Q: The target is a bacterial cysteine-rich CPCC domain-containing protein: MIIIQCPCCGYYTISVDETQDIIIDFCEVCGWQYDWVAQKYPDRIIGPNHISLNDAKKYYKIFGVCCEGLRKNDWRDPLPEEFPENNS
The starting antibody Fv is: VH: QITLKESGPTLVKPTQTLTLTCTVSGFSLTSYNVHWIRQPPGKALEWLGVILSDGTKQYNAAFMSRLTITKDNSKNQVVLTMNNMDPVDTATYYCARNAEDDVYLEYWGQGTLVTVSS VL: DIQMTQSPSSLSASVGDRVTITCKASQDINEYLAWYQQKPGKAPKLLIYDATNRHTGVPDRFSGSGYGTDFTFTISSLQPEDIATYFCQQYYSDPFTFGQGTKLEIK

This is the structural model for those sequences.
């Protein structure tokens, strides 16, 4: 299992199955569900999060979650090992 | 002239592994994504998965336990491997390329019928 | 998974008739819907993308409309070469799912 950055919040919270190379997880910090189409076309409102990736990033910076309808209290703070500076 | 062509066995026994090769021409596998789709006789098309230009893969969850998509950019080949075949997997298998800078499927191969039978 | 419900399942019409086929998505897919034509034994051919845009080389008699959950595909004046199965596909969220198809026949 490989851990990669959440494209919304930037913390290392997304788990990938090495045998499948498929992103099937979601971020426990901001609630973003990984979606290759939304990442490829970050200004489109497309994919399971129902918000563009670029708008989700802005929303996260203000509200601590990726989109309207999520509650901050349902999501956790990032762990020390999830910070970008602790991964390289 | 952009082309995709599926090749591989046309008959597979239950429990065996299917391997299909999509050979492409007229575009680079480093610039476009290639999808696999199948159509059981008389039924709707089913999206199986995609391999992206950068080599990242995404599979339909219904098939991901037995599905592998790989590619060789220099050989212009995309390979579908599906384990533990069953008669319900009998279908015409297609590979298809996305439209430039978009998601929808613009070019399709001719398809190859794979029959799974004892 | 997003279900695509297409109607009718089959349709018989005369040359020159206006033909209308619908797809309904089980959830909002915005404009991310394509329409394909498939003739027997052949691969699908893209006609319409993003719900309303004709693909290059597709005749003006083919059109699409809709946004969200309800989509319509129209042939304004049916031609003999339009005998085929037509189906929609959503590409809003994987798995990308297809309608069951509408088999179009000429009377």
């Amino acid at each position: 299992m490989i851990i990669i950055q959440c494209p919304c919040c930037g913390y290392y919270t997304i788990s990938v199955d090495e045998t499948q190379d498929i992103i099937i997880d979601f971020c426990e910090v901001c609630g973003w569900q990984y979606d290759w189409v939304a990442q490829k076309y970050p200004d489109r409102i497309i994919g399971p999060n129902h918000i563009s990736l670029n708008d989700a990033k802005k929303y996260y910076k203000i509200f601590g979650v990726c989109c309207e309808g999520l509650r901050k209290n349902d999501w956790r703070d990032p762990l020390p090992e999830e910070f970008p500076e602790n991964n390289s | 002239q952009i082309t995709l062509k599926e090749s591989g066995p046309t008959l597979v026994k239950p429990t065996q592994t299917l391997t299909l090769t999509c050979t492409v021409s007229g575009f680079s596998l480093t610039s476009y994504n290639v999808h696999w789709i199948r159509q059981p006789p008389g039924k709707a098309l089913e999206w199986l998965g995609v391999i992206l230009s950068d080599g990242t893969k995404q599979y339909n969850a219904a098939f991901m336990s037995r599905l592998t998509i790989t590619k060789d950019n220099s050989k212009n080949q995309v390979v579908l491997t599906m384990n533990n075949m069953d008669p319900v997997d009998t279908a015409t298998y297609y590979c298809a390329r996305n439209a430039e800078d978009d998601v929808y499927l613009e070019y399709w191969g001719q398809g190859t019928l794979v029959t799974v039978s004892s | 998974d997003i279900q695509m419900t297409q109607s009718p399942s089959s349709l018989s019409a005369s040359v020159g008739d206006r033909v209308t086929i619908t797809c309904k998505a089980s959830q909002d897919i915005n404009e991310y819907l394509a329409w394909y034509q498939q003739k027997p034994g052949k691969a699908p051919k893209l006609l319409i993308y993003d719900a309303t845009n004709r693909h290059t080389g597709v005749p003006d008699r083919f059109s699409g409309s809709g946004y969200g959950t309800d989509f319509t595909f129209t042939i304004s004046s049916l031609q003999p070469e339009d005998i085929a199965t037509y189906f929609c596909q959503q590409y809003y969220s994987d798995p990308f799912t297809f309608g069951q198809g509408t088999k179009l026949e000429i009377k």

A: Every structure and outcome here reflects a computed view of the interface rather than a laboratory measurement.

Q: Numbering each chain sequentially, what happens with heavy Leu52→Gly, Asp54→Glu and Thr56→Ile plus light Tyr92→Phe?

A: This mutant is predicted to impair binding, so the starting design remains the reference. There, heavy Leu52 rests against target Trp36, while light Tyr92 contacts target Ile46, Gly47 and His50, hydrogen-bonding to the latter two. The mutant has no reliable pose, and no single replacement can be blamed.

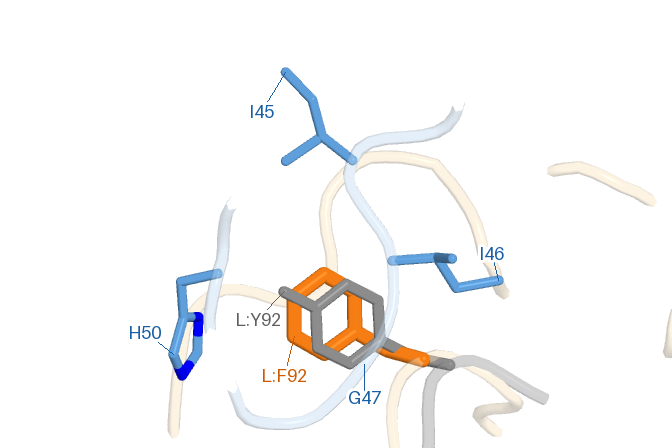
Light Tyr92→Phe, old side chain gray and new orange, with target Ile45, Ile46, Gly47 and His50 in blue. In every panel, a dashed line is a polar contact in that particular model; the text goes by what most predictions agree on, which may be fewer bonds.

Q: What about heavy Thr56→Leu?

A: It is predicted to be helpful and becomes the reference. Threonine makes no steady target contact, whereas leucine lies against Gln20 in a target loop. Its longer nonpolar side chain probably bridges a gap that threonine cannot.

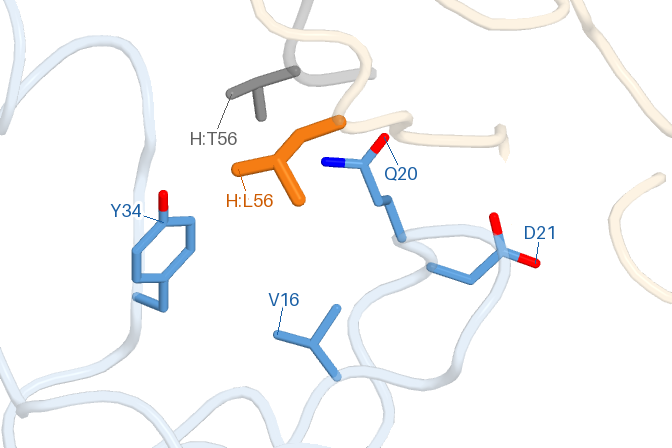
Heavy Thr56→Leu with target Val16, Gln20, Asp21 and Tyr34.

Q: And heavy Val50→Ile and Leu52→Tyr with light Tyr91→Trp and Tyr92→Val?

A: They are predicted to be very harmful. Heavy Val50 and Leu52 normally touch target Trp36, and light Tyr91 grazes target Ile46. Enlarging all three may crowd the interface while light Val92 offers less surface, but the mutant cannot be placed with confidence.

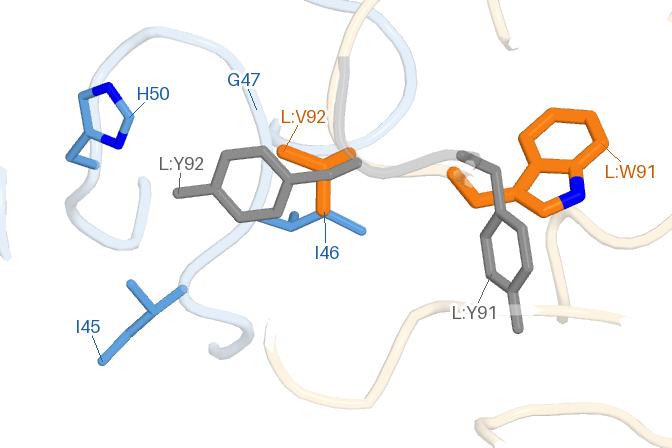
Light Tyr92→Val and Tyr91→Trp with target Ile45, Ile46, Gly47 and His50.

Q: How does heavy Val103→Pro fare?

A: It is predicted to impair binding. Valine sits against Trp36 and Val37 on a target helix. Proline restricts the backbone and might reshape CDR-H3 in this setting, though its own contacts are uncertain.

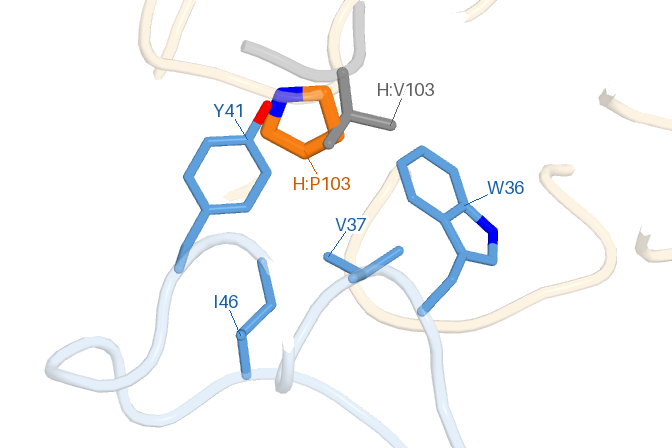
Heavy Val103→Pro with target Trp36, Val37, Tyr41 and Ile46.

Q: And heavy Leu52→Gly alone?

A: Binding is predicted to be greatly impaired, and no dependable pose emerges. Glycine removes a side chain that covers target Trp36, a contact this reference seems to rely on.

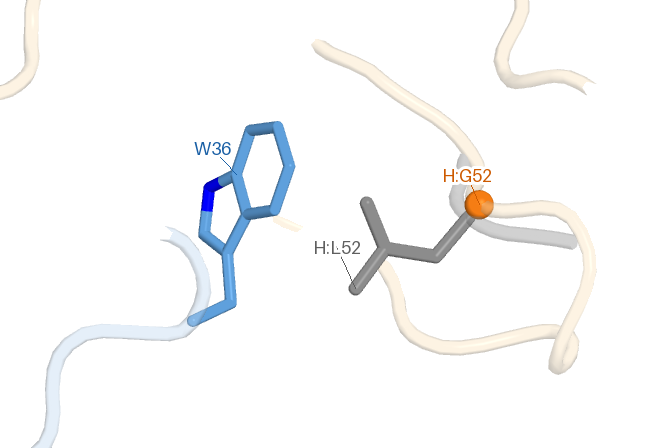
Heavy Leu52→Gly, laid onto the reference's pose, with target Trp36.

Q: What of heavy Gly55→Arg, Lys57→Glu and Tyr59→Phe with light Tyr92→Phe?

A: The set is predicted to be harmful. In the reference, heavy Lys57 hydrogen-bonds to the backbone of target Thr19 and Gln20. Glutamate might be repelled by nearby target Asp21, and light Phe92 lacks tyrosine's hydroxyl, but without a settled pose these remain guesses.

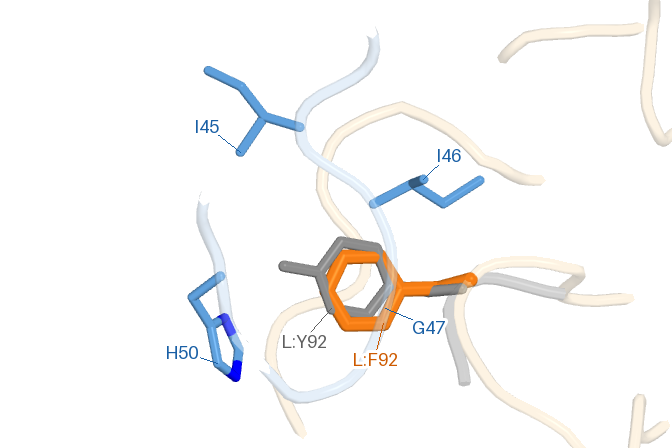
Light Tyr92→Phe with target Ile45, Ile46, Gly47 and His50.

Q: What does heavy Val50→Tyr do?

A: It is predicted to impair binding. Valine already reaches target Trp36, so a bulky ring may not fit, although the new arrangement is unresolved.

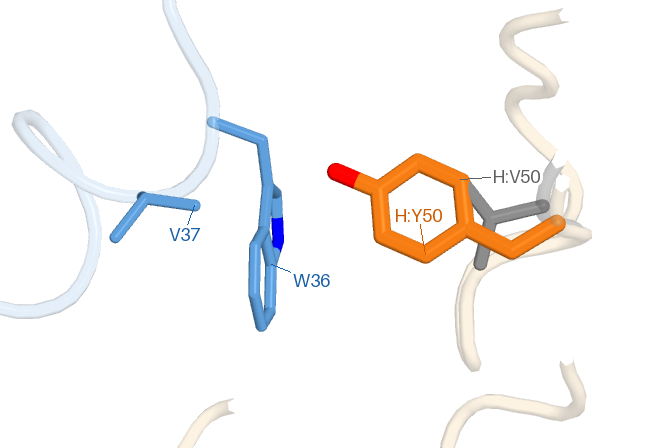
Heavy Val50→Tyr with target Trp36 and Val37.

Q: And heavy Leu52→Ile, Lys57→Ser and Val103→Leu with light Tyr32→Arg?

A: Together they are predicted to impair binding severely, leaving no trustworthy pose. Light Tyr32 lies against target Arg44 and Ile46, so arginine there could meet a like charge. Two side chains touching target Trp36 also change shape, which obscures the cause.

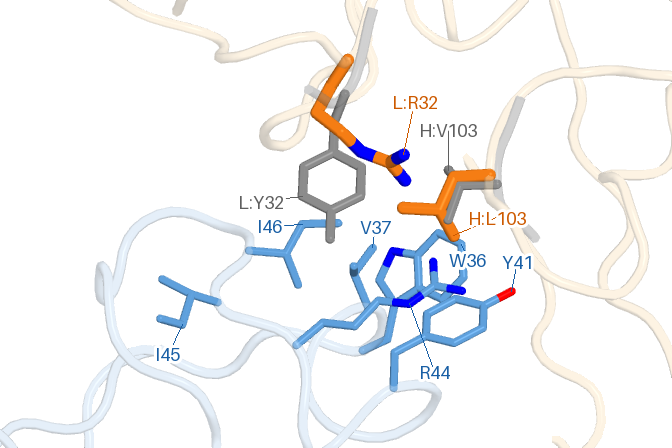
Heavy Val103→Leu and light Tyr32→Arg with target Trp36, Val37, Tyr41, Arg44 and Ile46.

Q: What about light Tyr32→Phe?

A: On this reference it is predicted to be very harmful. Only the hydroxyl goes, leaving the ring that could meet target Arg44 and Ile46. The mutant's placement is uncertain, and the contacts do not explain the loss.

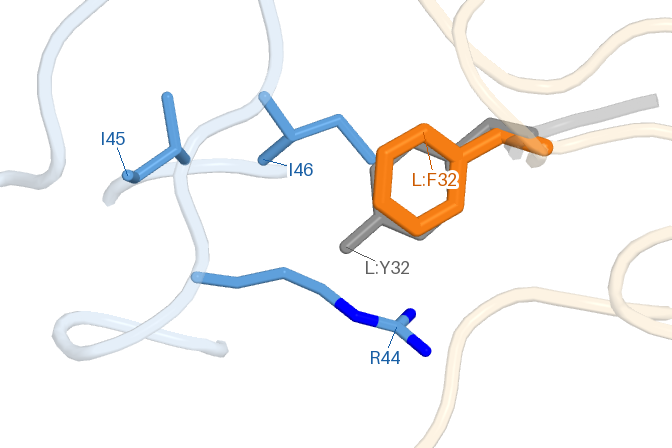
Light Tyr32→Phe with target Arg44, Ile45 and Ile46.

Q: And light Tyr92→Glu?

A: A large impairment of binding is predicted. Tyrosine combines packing and hydrogen bonds along the target loop bearing Ile46, Gly47 and His50. Flexible, charged glutamate probably cannot cover that surface, and no clear pose appears.

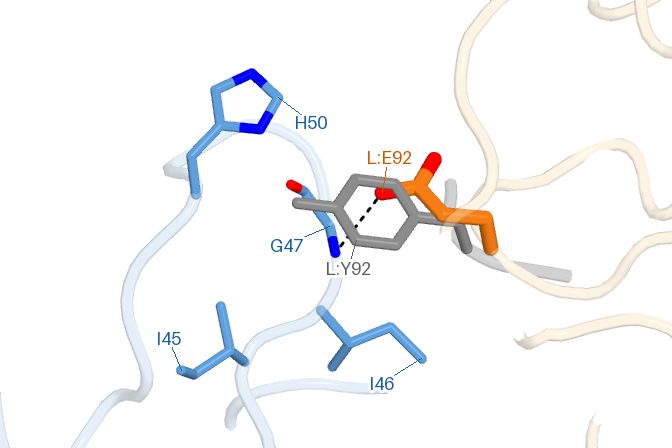
Light Tyr92→Glu with target Ile45, Ile46, Gly47 and His50.

Q: How about heavy Asn33→Asp, Leu52→Gly, Ala99→Gly and Val103→Pro?

A: This mutant is predicted to be harmless, about level with the reference, which stays. Where heavy Asn33 only brushes target Trp36, aspartate packs against it and forms a salt bridge with target Lys40. Heavy Gly52 loses target Trp36, but heavy His35 gains it, and heavy Pro103 meets target Val37 and Tyr41. Heavy Lys57 and Tyr59 gain polar bonds to target Asp21, while heavy Asp101 loses its bond to target Tyr41. The gains may offset two replacements that are harmful alone.

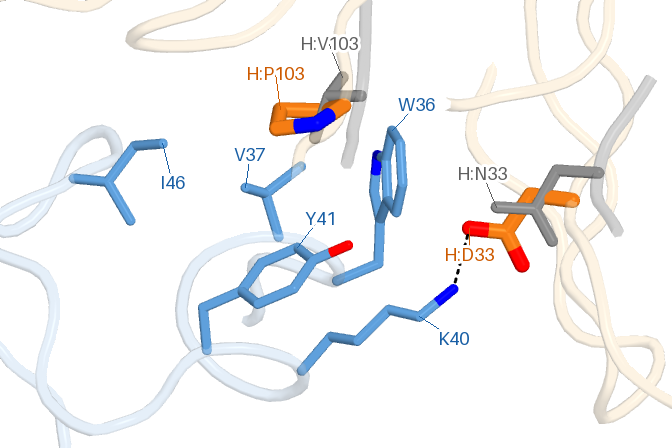
Heavy Val103→Pro and Asn33→Asp with target Trp36, Val37, Lys40 and Tyr41.

Q: And heavy Gln58→His with light Asn30→Ile, Tyr91→Met and Tyr92→His?

A: They are predicted to be very harmful. Heavy Gln58 normally touches target Trp36, and light Asn30 hydrogen-bonds to target Ile45's backbone, which an isoleucine side chain cannot do. Losing light Tyr92 may also matter, but the new contacts are unknown.

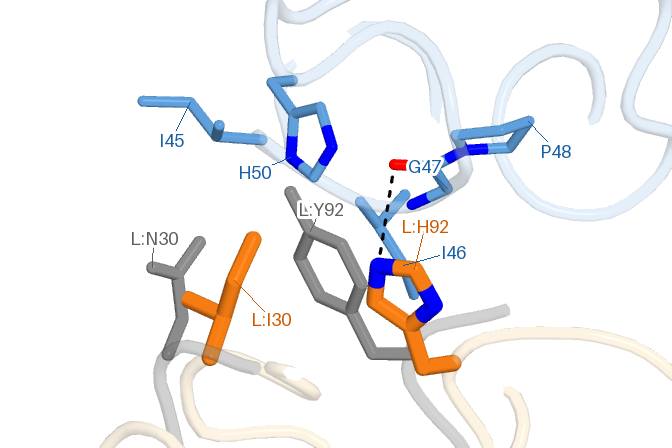
Light Tyr92→His and Asn30→Ile with target Ile45, Ile46, Gly47, Pro48 and His50.

Q: What about heavy Val103→Pro with light Asn30→Glu, Glu31→Gly and Asp94→Ser?

A: The prediction is sharply impaired binding, with no convincing pose. Removing light Asp94 should ease repulsion from target Asp35, but disturbing heavy Val103's packing and light Asn30's hydrogen bond may outweigh any benefit.

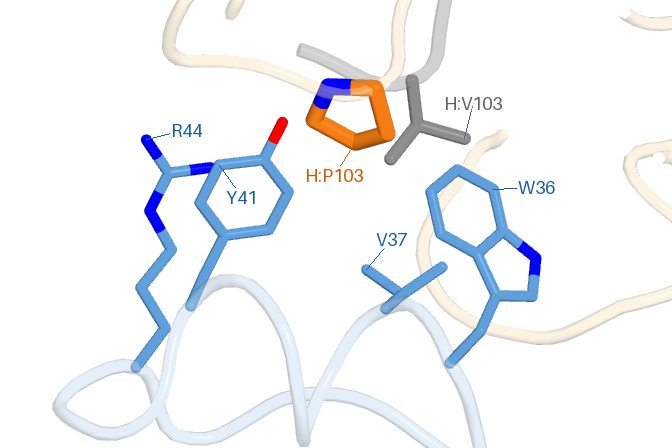
Heavy Val103→Pro with target Trp36, Val37, Tyr41 and Arg44.

Q: And heavy Asn33→Gln and Gln58→Ile with light Tyr92→Leu and Phe96→Val?

A: These are predicted to impair binding greatly. The light chain gives up one ring against target Trp36 and another along the target's Ile46 loop. Thinner packing is a plausible cause, though the geometry is undetermined.

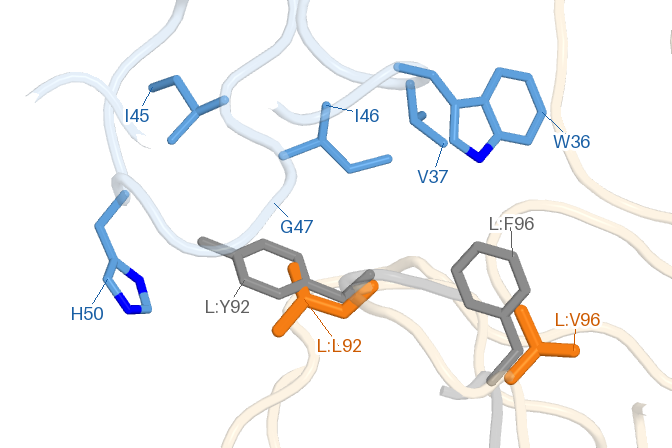
Light Tyr92→Leu and Phe96→Val with target Trp36, Val37, Ile46, Gly47 and His50.

Q: How does light Phe96→Leu do?

A: It is predicted to be harmful and leaves the pose in doubt. Phenylalanine rests on target Trp36. Since leucine is also hydrophobic, the ring's size or flatness probably matters.

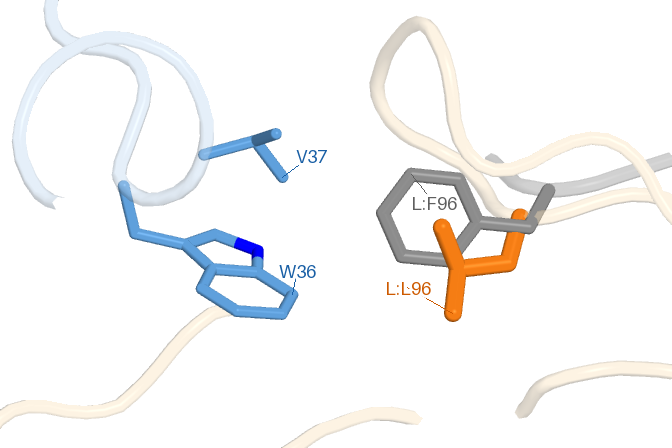
Light Phe96→Leu with target Trp36 and Val37.

Q: What of heavy Leu56→Ile with light Tyr32→Arg, Tyr91→Asn and Ser93→Lys?

A: This combination is predicted to be very harmful. Isoleucine may fit target Gln20 less well than leucine, and arginine may repel target Arg44. Light Tyr91 and Ser93 only skim the target in the reference. With no firm pose, the causes stay unclear.

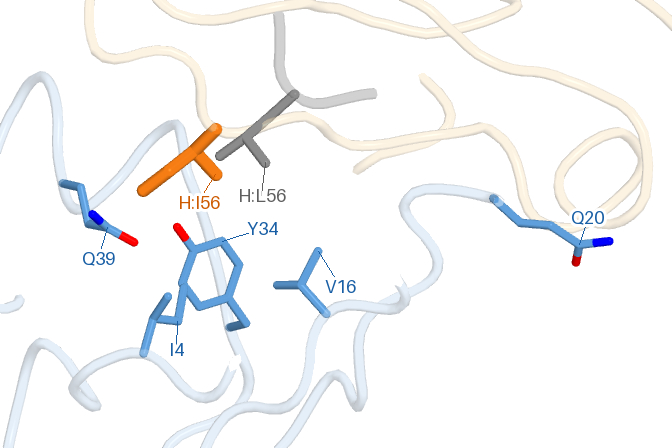
Heavy Leu56→Ile with target Ile4, Val16, Gln20, Tyr34 and Gln39.

Q: And heavy Tyr32→Asn, Asn33→Asp and Asp102→Glu with light Tyr32→Phe?

A: This mutant is predicted to improve binding greatly and becomes the reference. Heavy Asp33 gains a salt bridge with target Lys40. Heavy Glu102 hydrogen-bonds to target Tyr41 but gives up aspartate's salt bridge to target Arg44. Light Phe32 keeps target Arg44 and Ile46 and adds Tyr41, while heavy position 32 has no steady contact either way.

Elsewhere, heavy His35 meets target Trp36, heavy Val103 takes over heavy Asp101's backbone bond to target Tyr41, and light Asp94 no longer sits close to target Asp35. No single replacement earns the credit, though heavy Asp33 appears in both mutants that tolerate otherwise harmful changes.

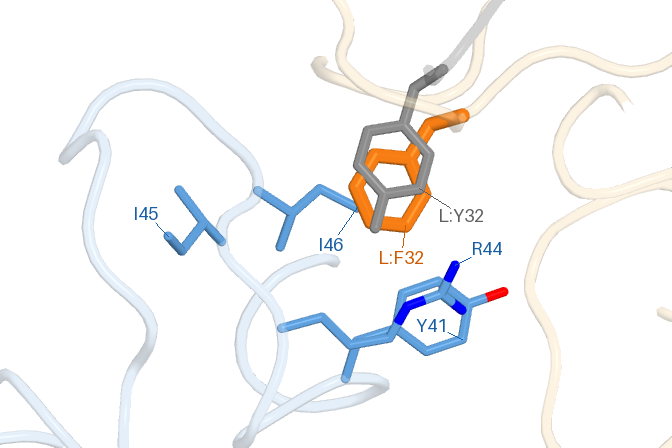
Light Tyr32→Phe with target Tyr41, Arg44, Ile45 and Ile46.

Q: Which design is best overall?

A: The one carrying heavy Tyr32→Asn, Asn33→Asp, Thr56→Leu and Asp102→Glu with light Tyr32→Phe. It has a confidently modelled interface and is predicted to bind far better than the start: VH: QITLKESGPTLVKPTQTLTLTCTVSGFSLTSNDVHWIRQPPGKALEWLGVILSDGLKQYNAAFMSRLTITKDNSKNQVVLTMNNMDPVDTATYYCARNAEDEVYLEYWGQGTLVTVSS VL: DIQMTQSPSSLSASVGDRVTITCKASQDINEFLAWYQQKPGKAPKLLIYDATNRHTGVPDRFSGSGYGTDFTFTISSLQPEDIATYFCQQYYSDPFTFGQGTKLEIK

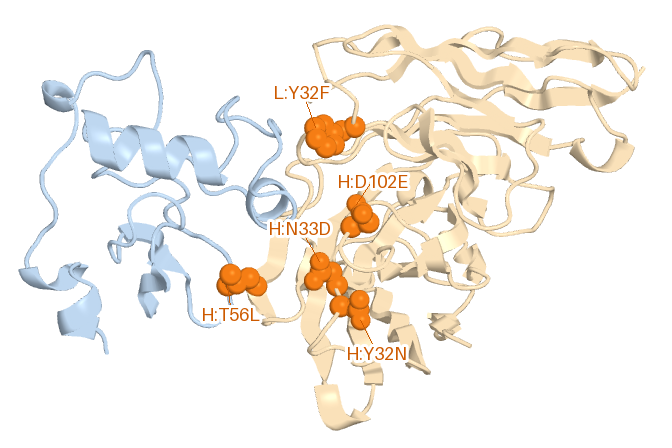
The final complex, with the target pale blue, the binder pale orange and side chains that differ from the start as orange spheres.

Q: What does this target want from a binder?

A: The predictions favor surrounding target Trp36 with compact heavy Val50, nonpolar heavy Leu52 and Val103, and aromatic light Phe96, helped by heavy His35 and Gln58. They favor leucine at heavy 56, reaching target Val16 and Gln20, beside heavy Lys57's bonds to the target backbone. Along the target loop from Ile45 to His50, they favor polar light Asn30 and the ring and hydrogen bonds of light Tyr92.

The favored design also meets positive charges with acids: heavy Asp33 for target Lys40, and light Glu31 and Asp50 for target Arg44. Target Tyr41 receives a ring from light Phe32 and a hydrogen bond from heavy Glu102.

The predictions argue against tyrosine at heavy 50, losing the ring at light 96, replacing light Tyr92 and, less certainly, arginine at light 32. Heavy Gly52, heavy Pro103 and light Phe32 are each disfavored alone yet tolerated in particular combinations, so they are best judged together with the replacements that accompany them.